Target, the CRISPR-associated endoribonuclease Cas2 from Methylococcaceae: MSHSKTYLICYDIRDPKRLRRVHRVTRDFATQVQFSVFEAALKQAELDELVSQLRDLIDPEVDCIGFYSLTPECQKIQLGKSAALNGLILV

Starting antibody Fv: VH: QVQLQQSAAELARPGASVKMSCKASGYTFTSYQMHWIKQRPGQGLEWIGYIFPFTGRTEYNQKFRDKTTLTADKSSSTAYMQLSSLTSEDSAVYYCARTDSYIDAFEYWGQGTLVTVSA VL: QAVVTQESALTTSPGETVTLTCRSSTGALTLFNDANWVQEKPDHLFTGLIGGDGERVPGVPARFSGSLIGDKAALTITGAQTEDEAIYFCALRSGVSFVFGGGTKLTVL

Here is the predicted structure of the unmutated complex.
Amino acid sequence: MSHSKTYLICYDIRDPKRLRRVHRVTRDFATQVQFSVFEAALKQAELDELVSQLRDLIDPEVDCIGFYSLTPECQKIQLGKSAALNGLILV
Amino acid sequence: QVQLQQSAAELARPGASVKMSCKASGYTFTSYQMHWIKQRPGQGLEWIGYIFPFTGRTEYNQKFRDKTTLTADKSSSTAYMQLSSLTSEDSAVYYCARTDSYIDAFEYWGQGTLVTVSA
Amino acid sequence: QAVVTQESALTTSPGETVTLTCRSSTGALTLFNDANWVQEKPDHLFTGLIGGDGERVPGVPARFSGSLIGDKAALTITGAQTEDEAIYFCALRSGVSFVFGGGTKLTVL
């Protein structure tokens, strides 16, 4: 049985076309929290596939994507408007 | 050659449920979103939602969220849509259509499944 | 809830350039509410033409192009052919959702 882990995925993509494609690929695996920030519960195979697809889309000289593993006990605080419908929202 | 083969027409009574299928061939089923679209007679198209079979994630048009359930069976490369609590407004042709996340186009369509709801 | 508006019908002639438009009631198109274009031919034969970035689906003739003109999405057919007579739907993406327009019937005489 594969375990899912929770990830925060953040990116800064310098080209509008690459940004749209990175955004569309990411939302098949994750829930949008902010414009370029996603949260996902991913099994290892899903993470590997997402990383592989995103690596093929970015320009590594100017773009960046970070994946940050969150513990179940992490505190989340979010102020203002949020795009998340399926994520945890704290005020 | 990509093909999307949809299940046969359904005749149902108000209040019933129907479940239709869309069998995919000619490509890697799990790598592409499967969308569902409604077309009523003399009307345009209405987007229902999609499933991404690799993860099982779904997204729905708010109008259809309580009406529809999208599932996929990876082993048979088949997507399913269940419609519940049928009314006459659900009488339509329902299409499956494939997109990918890269170009995000409705590239290939199934032939449609006619659902007729009558008392 | 957005309403997507298209011309109900347009007529053109073989060899002419025709432009179909698509507009959202909620305002100008942005990065995340691009237009898709789909062709319907008789007997419910649907074919994708243009993706969300204006990308032409592989195999679609080069005479079809997608663009933005002002606050509208546009499908341009440069040098229309008789086989282009069809109904053309746009779908505007808003977040994860799509809203289809009512379709434009293109007649090529």

The site has a basic stretch (K17, R20, R21, R24, R27) and a patch where F29 lies among acidic D28, E46 and E49. The light chain mostly faces the basic residues, heavy-chain CDR-H1 and CDR-H2 cover the acidic patch, and CDR-H3 reaches both. Numbering is sequential along each chain, and residues without a chain label belong to the target. All structures and binding changes here are computed, not measured.

Heavy-chain Y102A + light-chain E55D + V96D makes predicted binding much stronger, and becomes the running best. The CDR-H3 alanine loses tyrosine's hydrogen bond to R21 but still touches R21 and L57, so the ring appears dispensable. The shorter light-chain D55 keeps the salt bridges to K17 and R21, while light-chain D96 adds one to R27. No single substitution can be credited.

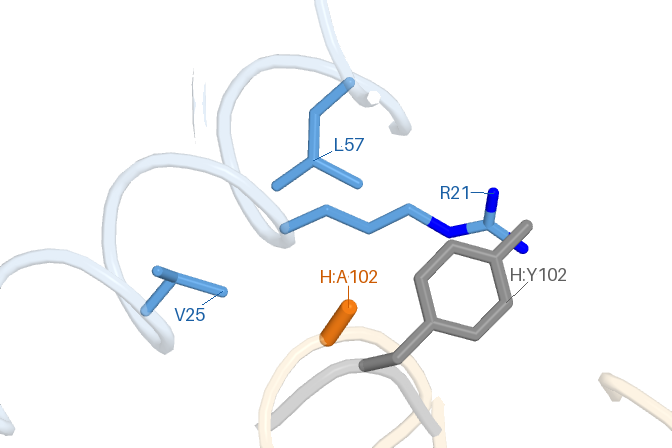
Heavy-chain Y102A near R21, V25 and L57, with the old side chain gray, the new one orange and target residues blue. Throughout, dashed lines are the polar contacts of just the one model drawn; some don't hold up in repeat predictions, and the text doesn't count them.

Scoring heavy-chain R57Y + S101Q + light-chain R93W suggests poorer binding than the running best. Tryptophan removes a positive charge beside R27, but the heavy-chain substitutions give up hydrogen bonds to the R27 backbone and to D28, which may outweigh that relief.

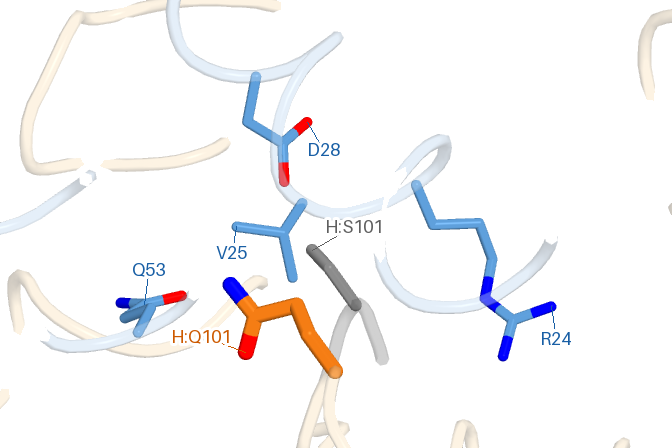
Heavy-chain S101Q beside R24, V25, D28 and Q53.

Once heavy-chain Q33H + S101H + light-chain R93W is in the sequence, affinity is expected to be much lower. Both histidines hydrogen-bond to D28, yet heavy-chain A102 loses L57 and its backbone bond to R24, and the tryptophan only grazes R27. As with glutamine, extra bulk at heavy-chain 101 may displace its neighbor.

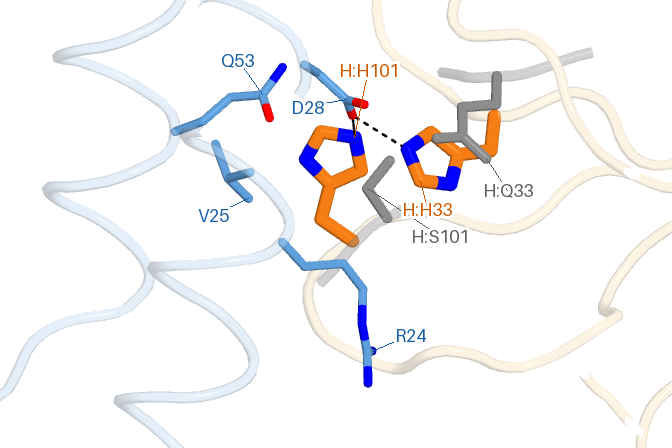
Heavy-chain S101H and Q33H with R24, V25, D28 and Q53.

The candidate containing heavy-chain F54D + A102N + light-chain D53W is predicted to bind far more loosely. It cannot be placed reliably, so only the old contacts offer clues. Aspartate puts negative charge where phenylalanine lay against E46 and E49, and tryptophan removes the acid that paired with R20 and R24.

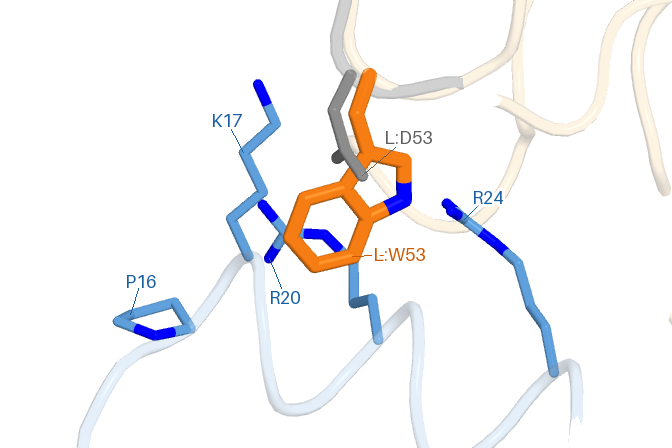
Light-chain D53W overlaid on the earlier pose, near K17, R20 and R24.

Heavy-chain T55H + light-chain D55R + D96I makes modelled binding much weaker, again without a trustworthy structure. The light chain gives up acids that paired with K17, R21 and R27, and the incoming arginine would probably be repelled by that basic surface.

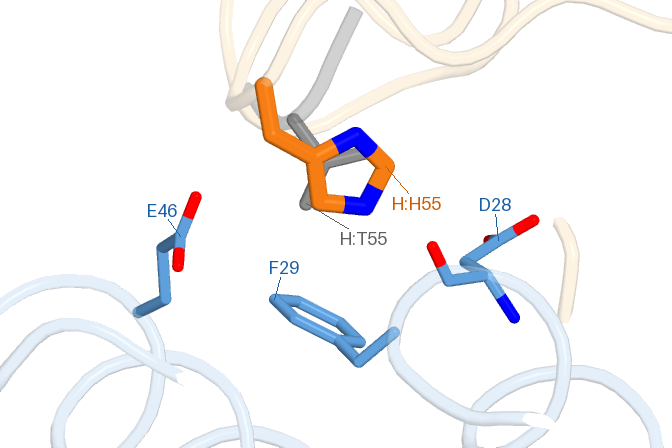
Heavy-chain T55H overlaid on the earlier pose, near D28, F29 and E46.

Scoring heavy-chain F54L + R57K + light-chain S94F suggests better binding, and this candidate becomes the running best. In CDR-H2, leucine trades contact with A45 for hydrophobic F29, while lysine keeps the bond to the R27 backbone and settles against acidic D28. R27 switches its salt bridging from light-chain D96 to heavy-chain D104 and light-chain D34. The new phenylalanine makes no lasting contact, so any contribution from it is probably indirect.

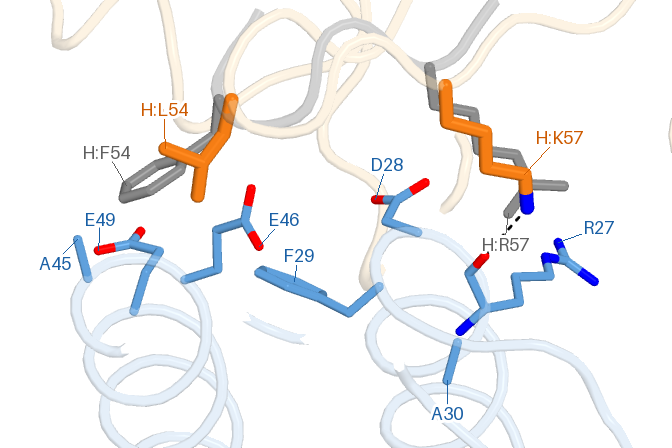
Heavy-chain F54L and R57K with R27, D28, F29, E46 and E49.

With heavy-chain F52M + light-chain D53L + D55F in place, predicted affinity is much lower. Methionine preserves the contacts with D28 and F29, but neither hydrophobic CDR-L2 residue engages the target. Losing the salt bridges to K17, R20, R21 and R24 is the likeliest cause.

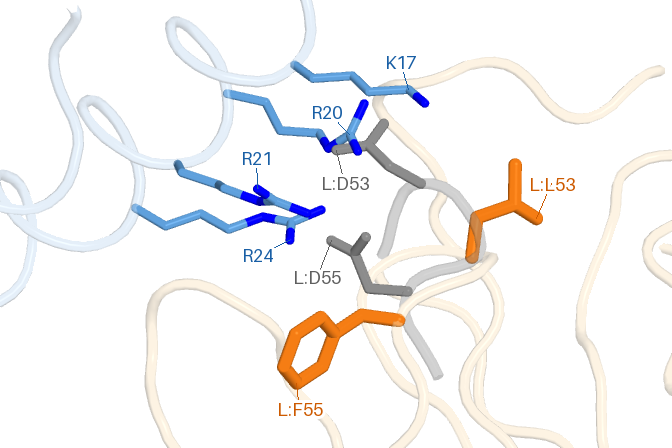
Light-chain D53L and D55F with K17, R20, R21 and R24.

The sequence containing heavy-chain T55R + A102L + light-chain D55E is computed to bind more loosely. Arginine gains a salt bridge to E46 and bonds to the F29 and A41 backbones, but the antibody shifts. Heavy-chain S101 leaves V25 and D28, the leucine misses L57, and light-chain E55 fails to pair with K17 or R21. The local gain seems to cost the wider fit.

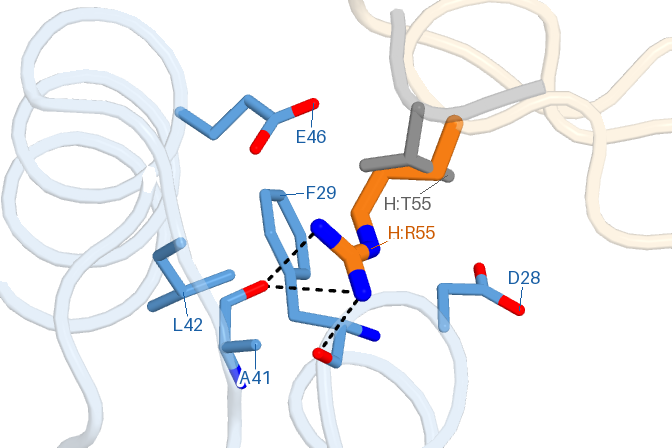
Heavy-chain T55R among D28, F29, A41 and E46.

Heavy-chain T55I + D104Q + light-chain F32L leaves predicted binding about the same, so the running best stands. Isoleucine adds contact with F29, glutamine gives up the R27 salt bridge, and leucine loses F35. These changes may offset one another or each matter little.

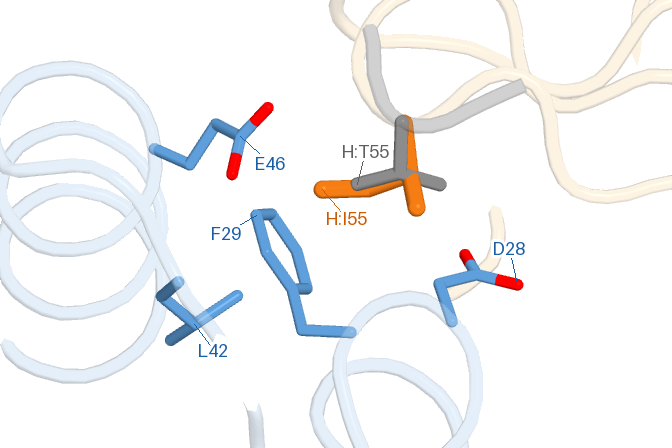
Heavy-chain T55I near D28, F29, L42 and E46.

Scoring heavy-chain S31A + F52L + light-chain F32D suggests poorer binding. The new aspartate pairs with R20, but alanine lacks the hydroxyl that bonded to E49, and leucine misses F29, which the aromatic ring reached. The heavy-chain losses plausibly dominate.

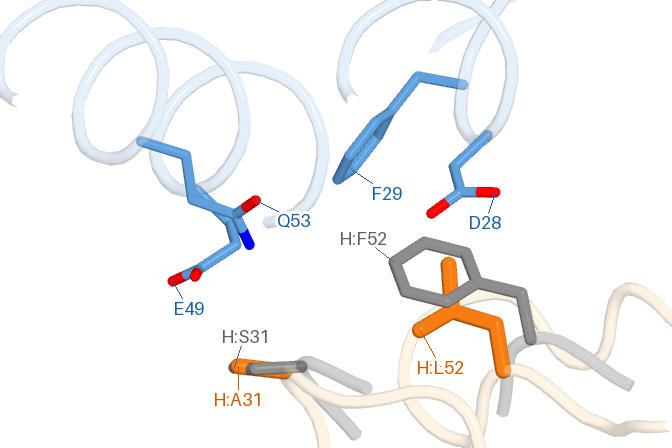
Heavy-chain F52L and S31A with D28, F29, E49 and Q53.

Once heavy-chain Q33E + light-chain F32D + D34S is in the sequence, expected affinity is higher, and all three carry forward in the running best. Light-chain D32 now touches I89, heavy-chain Y50 hydrogen-bonds to D28, and heavy-chain T55 regains F29 and the D28 backbone. However, the glutamate sits near the like charge of D28, and the serine gives up salt bridges to R24 and R27. The contacts explain this gain only in part.

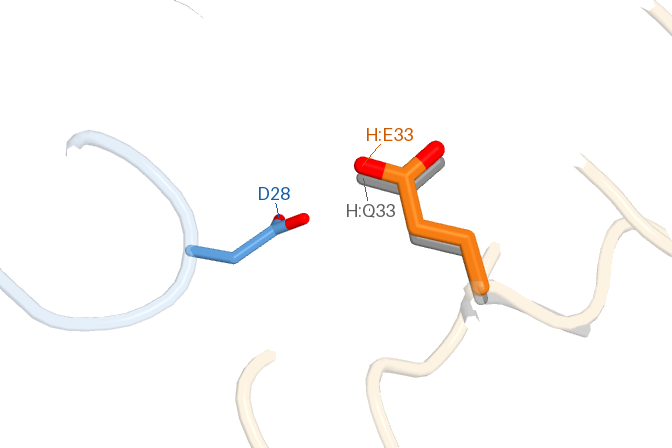
Heavy-chain Q33E beside D28.

The candidate containing heavy-chain T55D + S101D + light-chain D55Y is predicted to bind far more loosely, and its placement is uncertain. Both aspartates replace hydrogen-bond partners of D28 and would probably repel it, while tyrosine removes the charge that paired with K17 and R21.

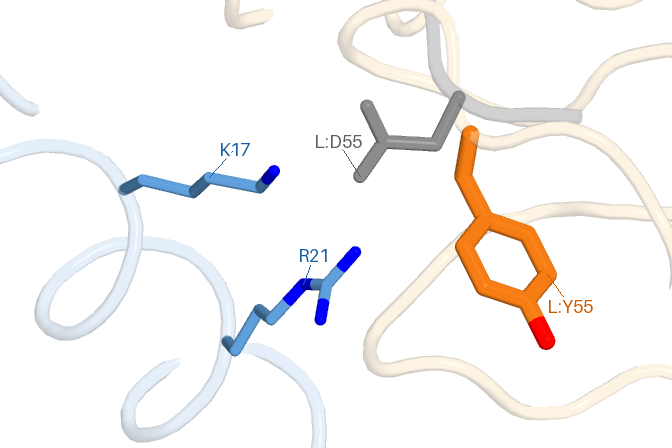
Light-chain D55Y overlaid on the earlier pose, near K17 and R21.

Heavy-chain Y50S + light-chain D32L + D53Y makes computed binding much weaker. Serine falls short of D28, and the antibody moves on the target. The new light-chain residues lie against the basic helix and form backbone hydrogen bonds, apparently a poor exchange for the salt bridges from light-chain D53 to R20, R21 and R24.

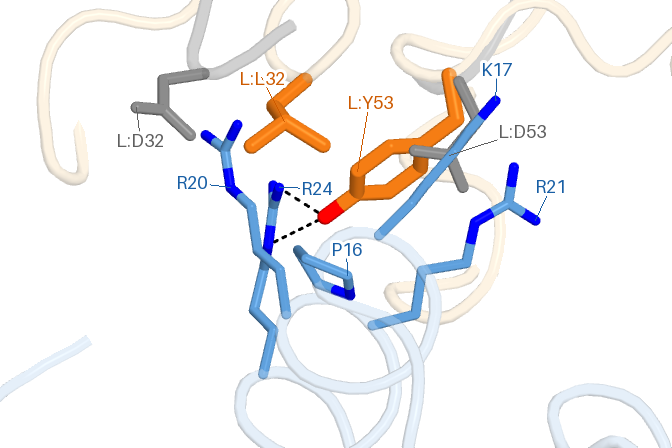
Light-chain D53Y and D32L near K17, R20, R21 and R24, with the old binder overlaid on the new pose.

Scoring heavy-chain S31Y + light-chain D53N + G95V suggests much poorer binding. Asparagine is about the size of aspartate and still touches K17 and R21, but forms no salt bridges, which points to charge as the requirement. The tyrosine also loses hydrogen bonds to E49 and Q53, so the cost may be shared. Valine, like glycine, only brushes R27.

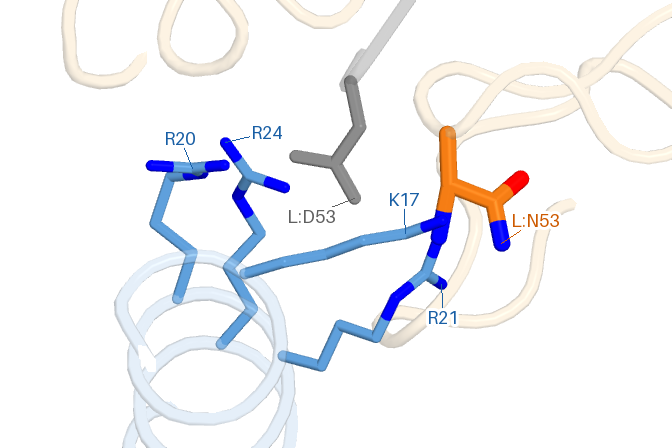
Light-chain D53N with K17, R20, R21 and R24.

With heavy-chain L54H + light-chain D32W + S34Y in place, predicted affinity is much lower. Histidine touches A45 instead of F29, tryptophan meets R20 instead of I89, and tyrosine finds no stable partner. Lost hydrophobic contact and a bulkier, less acidic CDR-L1 may contribute, though the contacts do not clearly explain so large a drop.

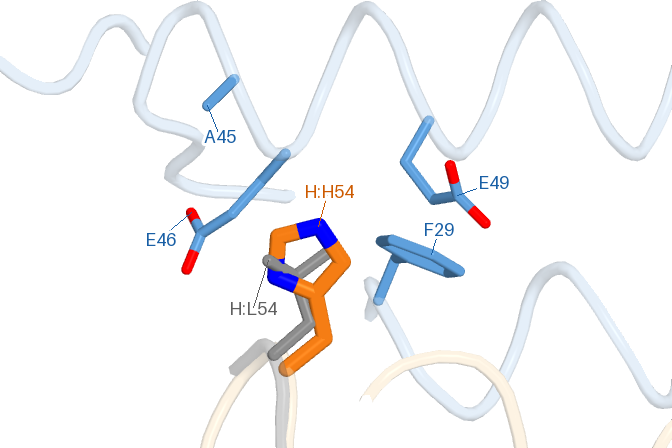
Heavy-chain L54H near F29, A45, E46 and E49.

The sequence containing heavy-chain L54F + K57R + light-chain D55E, all returns to starting residues, is modelled to bind more loosely. Phenylalanine trades F29 for A45, and heavy-chain Y50 loses its bond to D28. Arginine adds contacts with F29 and T31, and glutamate keeps the salt bridges, so the shorter set may simply fit better.

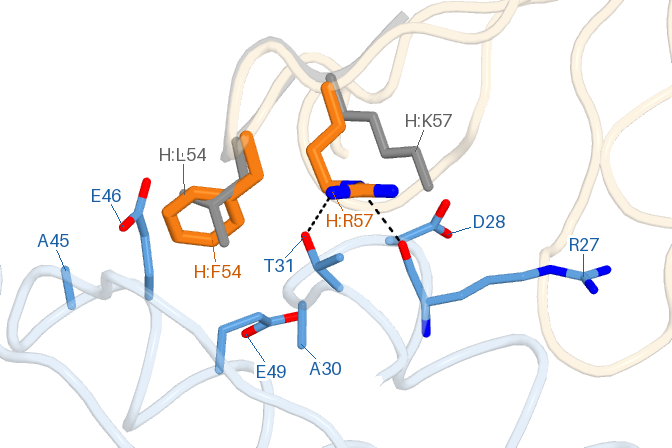
Heavy-chain K57R and L54F with R27, D28, T31, A45, E46 and E49.

Heavy-chain T55I + I103R + D104E makes little difference to predicted binding and is not kept. Glutamate forms salt bridges with R24 and R27, perhaps offset by the arginine approaching positive R21 and the isoleucine losing the bond to the D28 backbone.

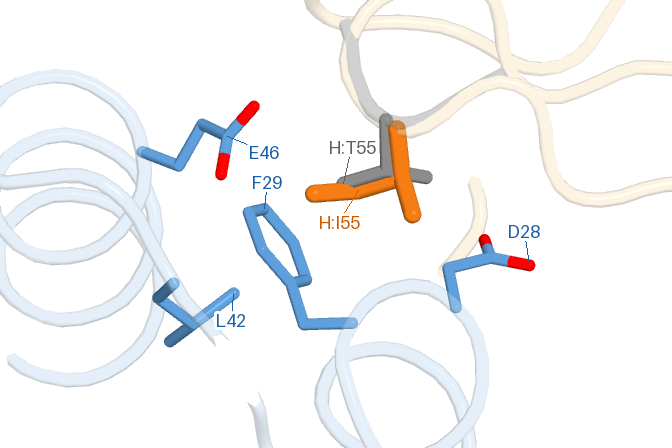
Heavy-chain T55I beside D28, F29, L42 and E46.

Scoring heavy-chain T55H + I103Q + light-chain L31Y suggests poorer binding. Histidine keeps the D28 backbone bond but loses F29 and E46, and heavy-chain S31 and Y50 lose their hydrogen bonds. Contacts at the other two substituted positions are unchanged, making histidine the likelier cause.

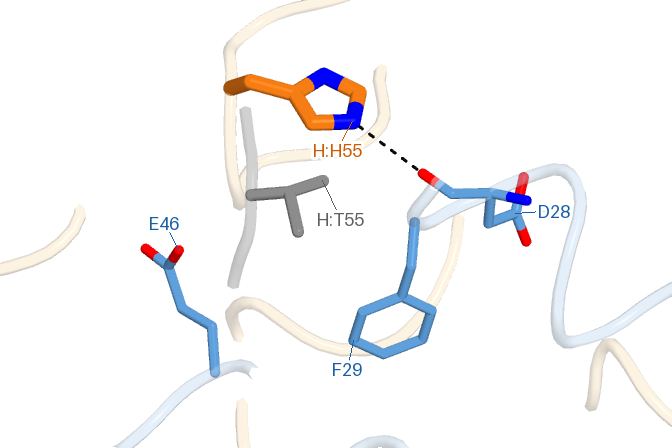
Heavy-chain T55H beside D28, F29 and E46.

The best design overall carries heavy-chain Q33E + F54L + R57K + Y102A and light-chain F32D + D34S + E55D + S94F + V96D. Its interface is modelled with confidence, and its predicted binding is far stronger than at the start.

Final Fv: VH: QVQLQQSAAELARPGASVKMSCKASGYTFTSYEMHWIKQRPGQGLEWIGYIFPLTGKTEYNQKFRDKTTLTADKSSSTAYMQLSSLTSEDSAVYYCARTDSAIDAFEYWGQGTLVTVSA VL: QAVVTQESALTTSPGETVTLTCRSSTGALTLDNSANWVQEKPDHLFTGLIGGDGDRVPGVPARFSGSLIGDKAALTITGAQTEDEAIYFCALRFGDSFVFGGGTKLTVL

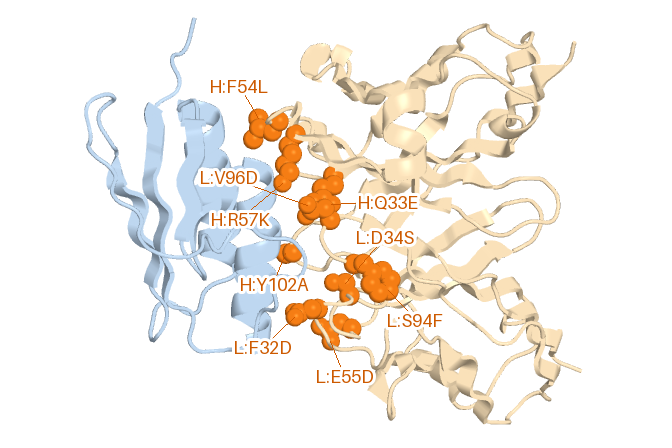
The final complex, with the target pale blue, the binder pale orange and side chains that differ from the start as orange spheres.

Because substitutions come in groups, preferences at single positions are inferences. The predictions most clearly favor acidic CDR-L2 residues against K17, R20, R21 and R24. Every candidate that removes the charge at light-chain 53 or 55 fares much worse, and aspartate appears preferable to glutamate at light-chain 55.

Around D28, F29, E46 and E49, they favor hydrogen-bonding hydroxyls at heavy-chain S31, Y50 and S101, hydrophobic heavy-chain F52 and L54 against F29, and heavy-chain K57 at the R27 backbone. Small residues suit heavy-chain 101 and 102, near V25 and L57. Heavy-chain 55 accepts threonine or the similarly branched isoleucine, and heavy-chain 104 tolerates aspartate, glutamate or glutamine against R24.

The predictions disfavor neutral or positive replacements for the CDR-L2 acids, larger side chains at heavy-chain 101 and 102, and histidine or charged residues at heavy-chain 54 and 55. They favor keeping both the basic stretch and the D28–F29 patch engaged over adding a salt bridge that unsettles either.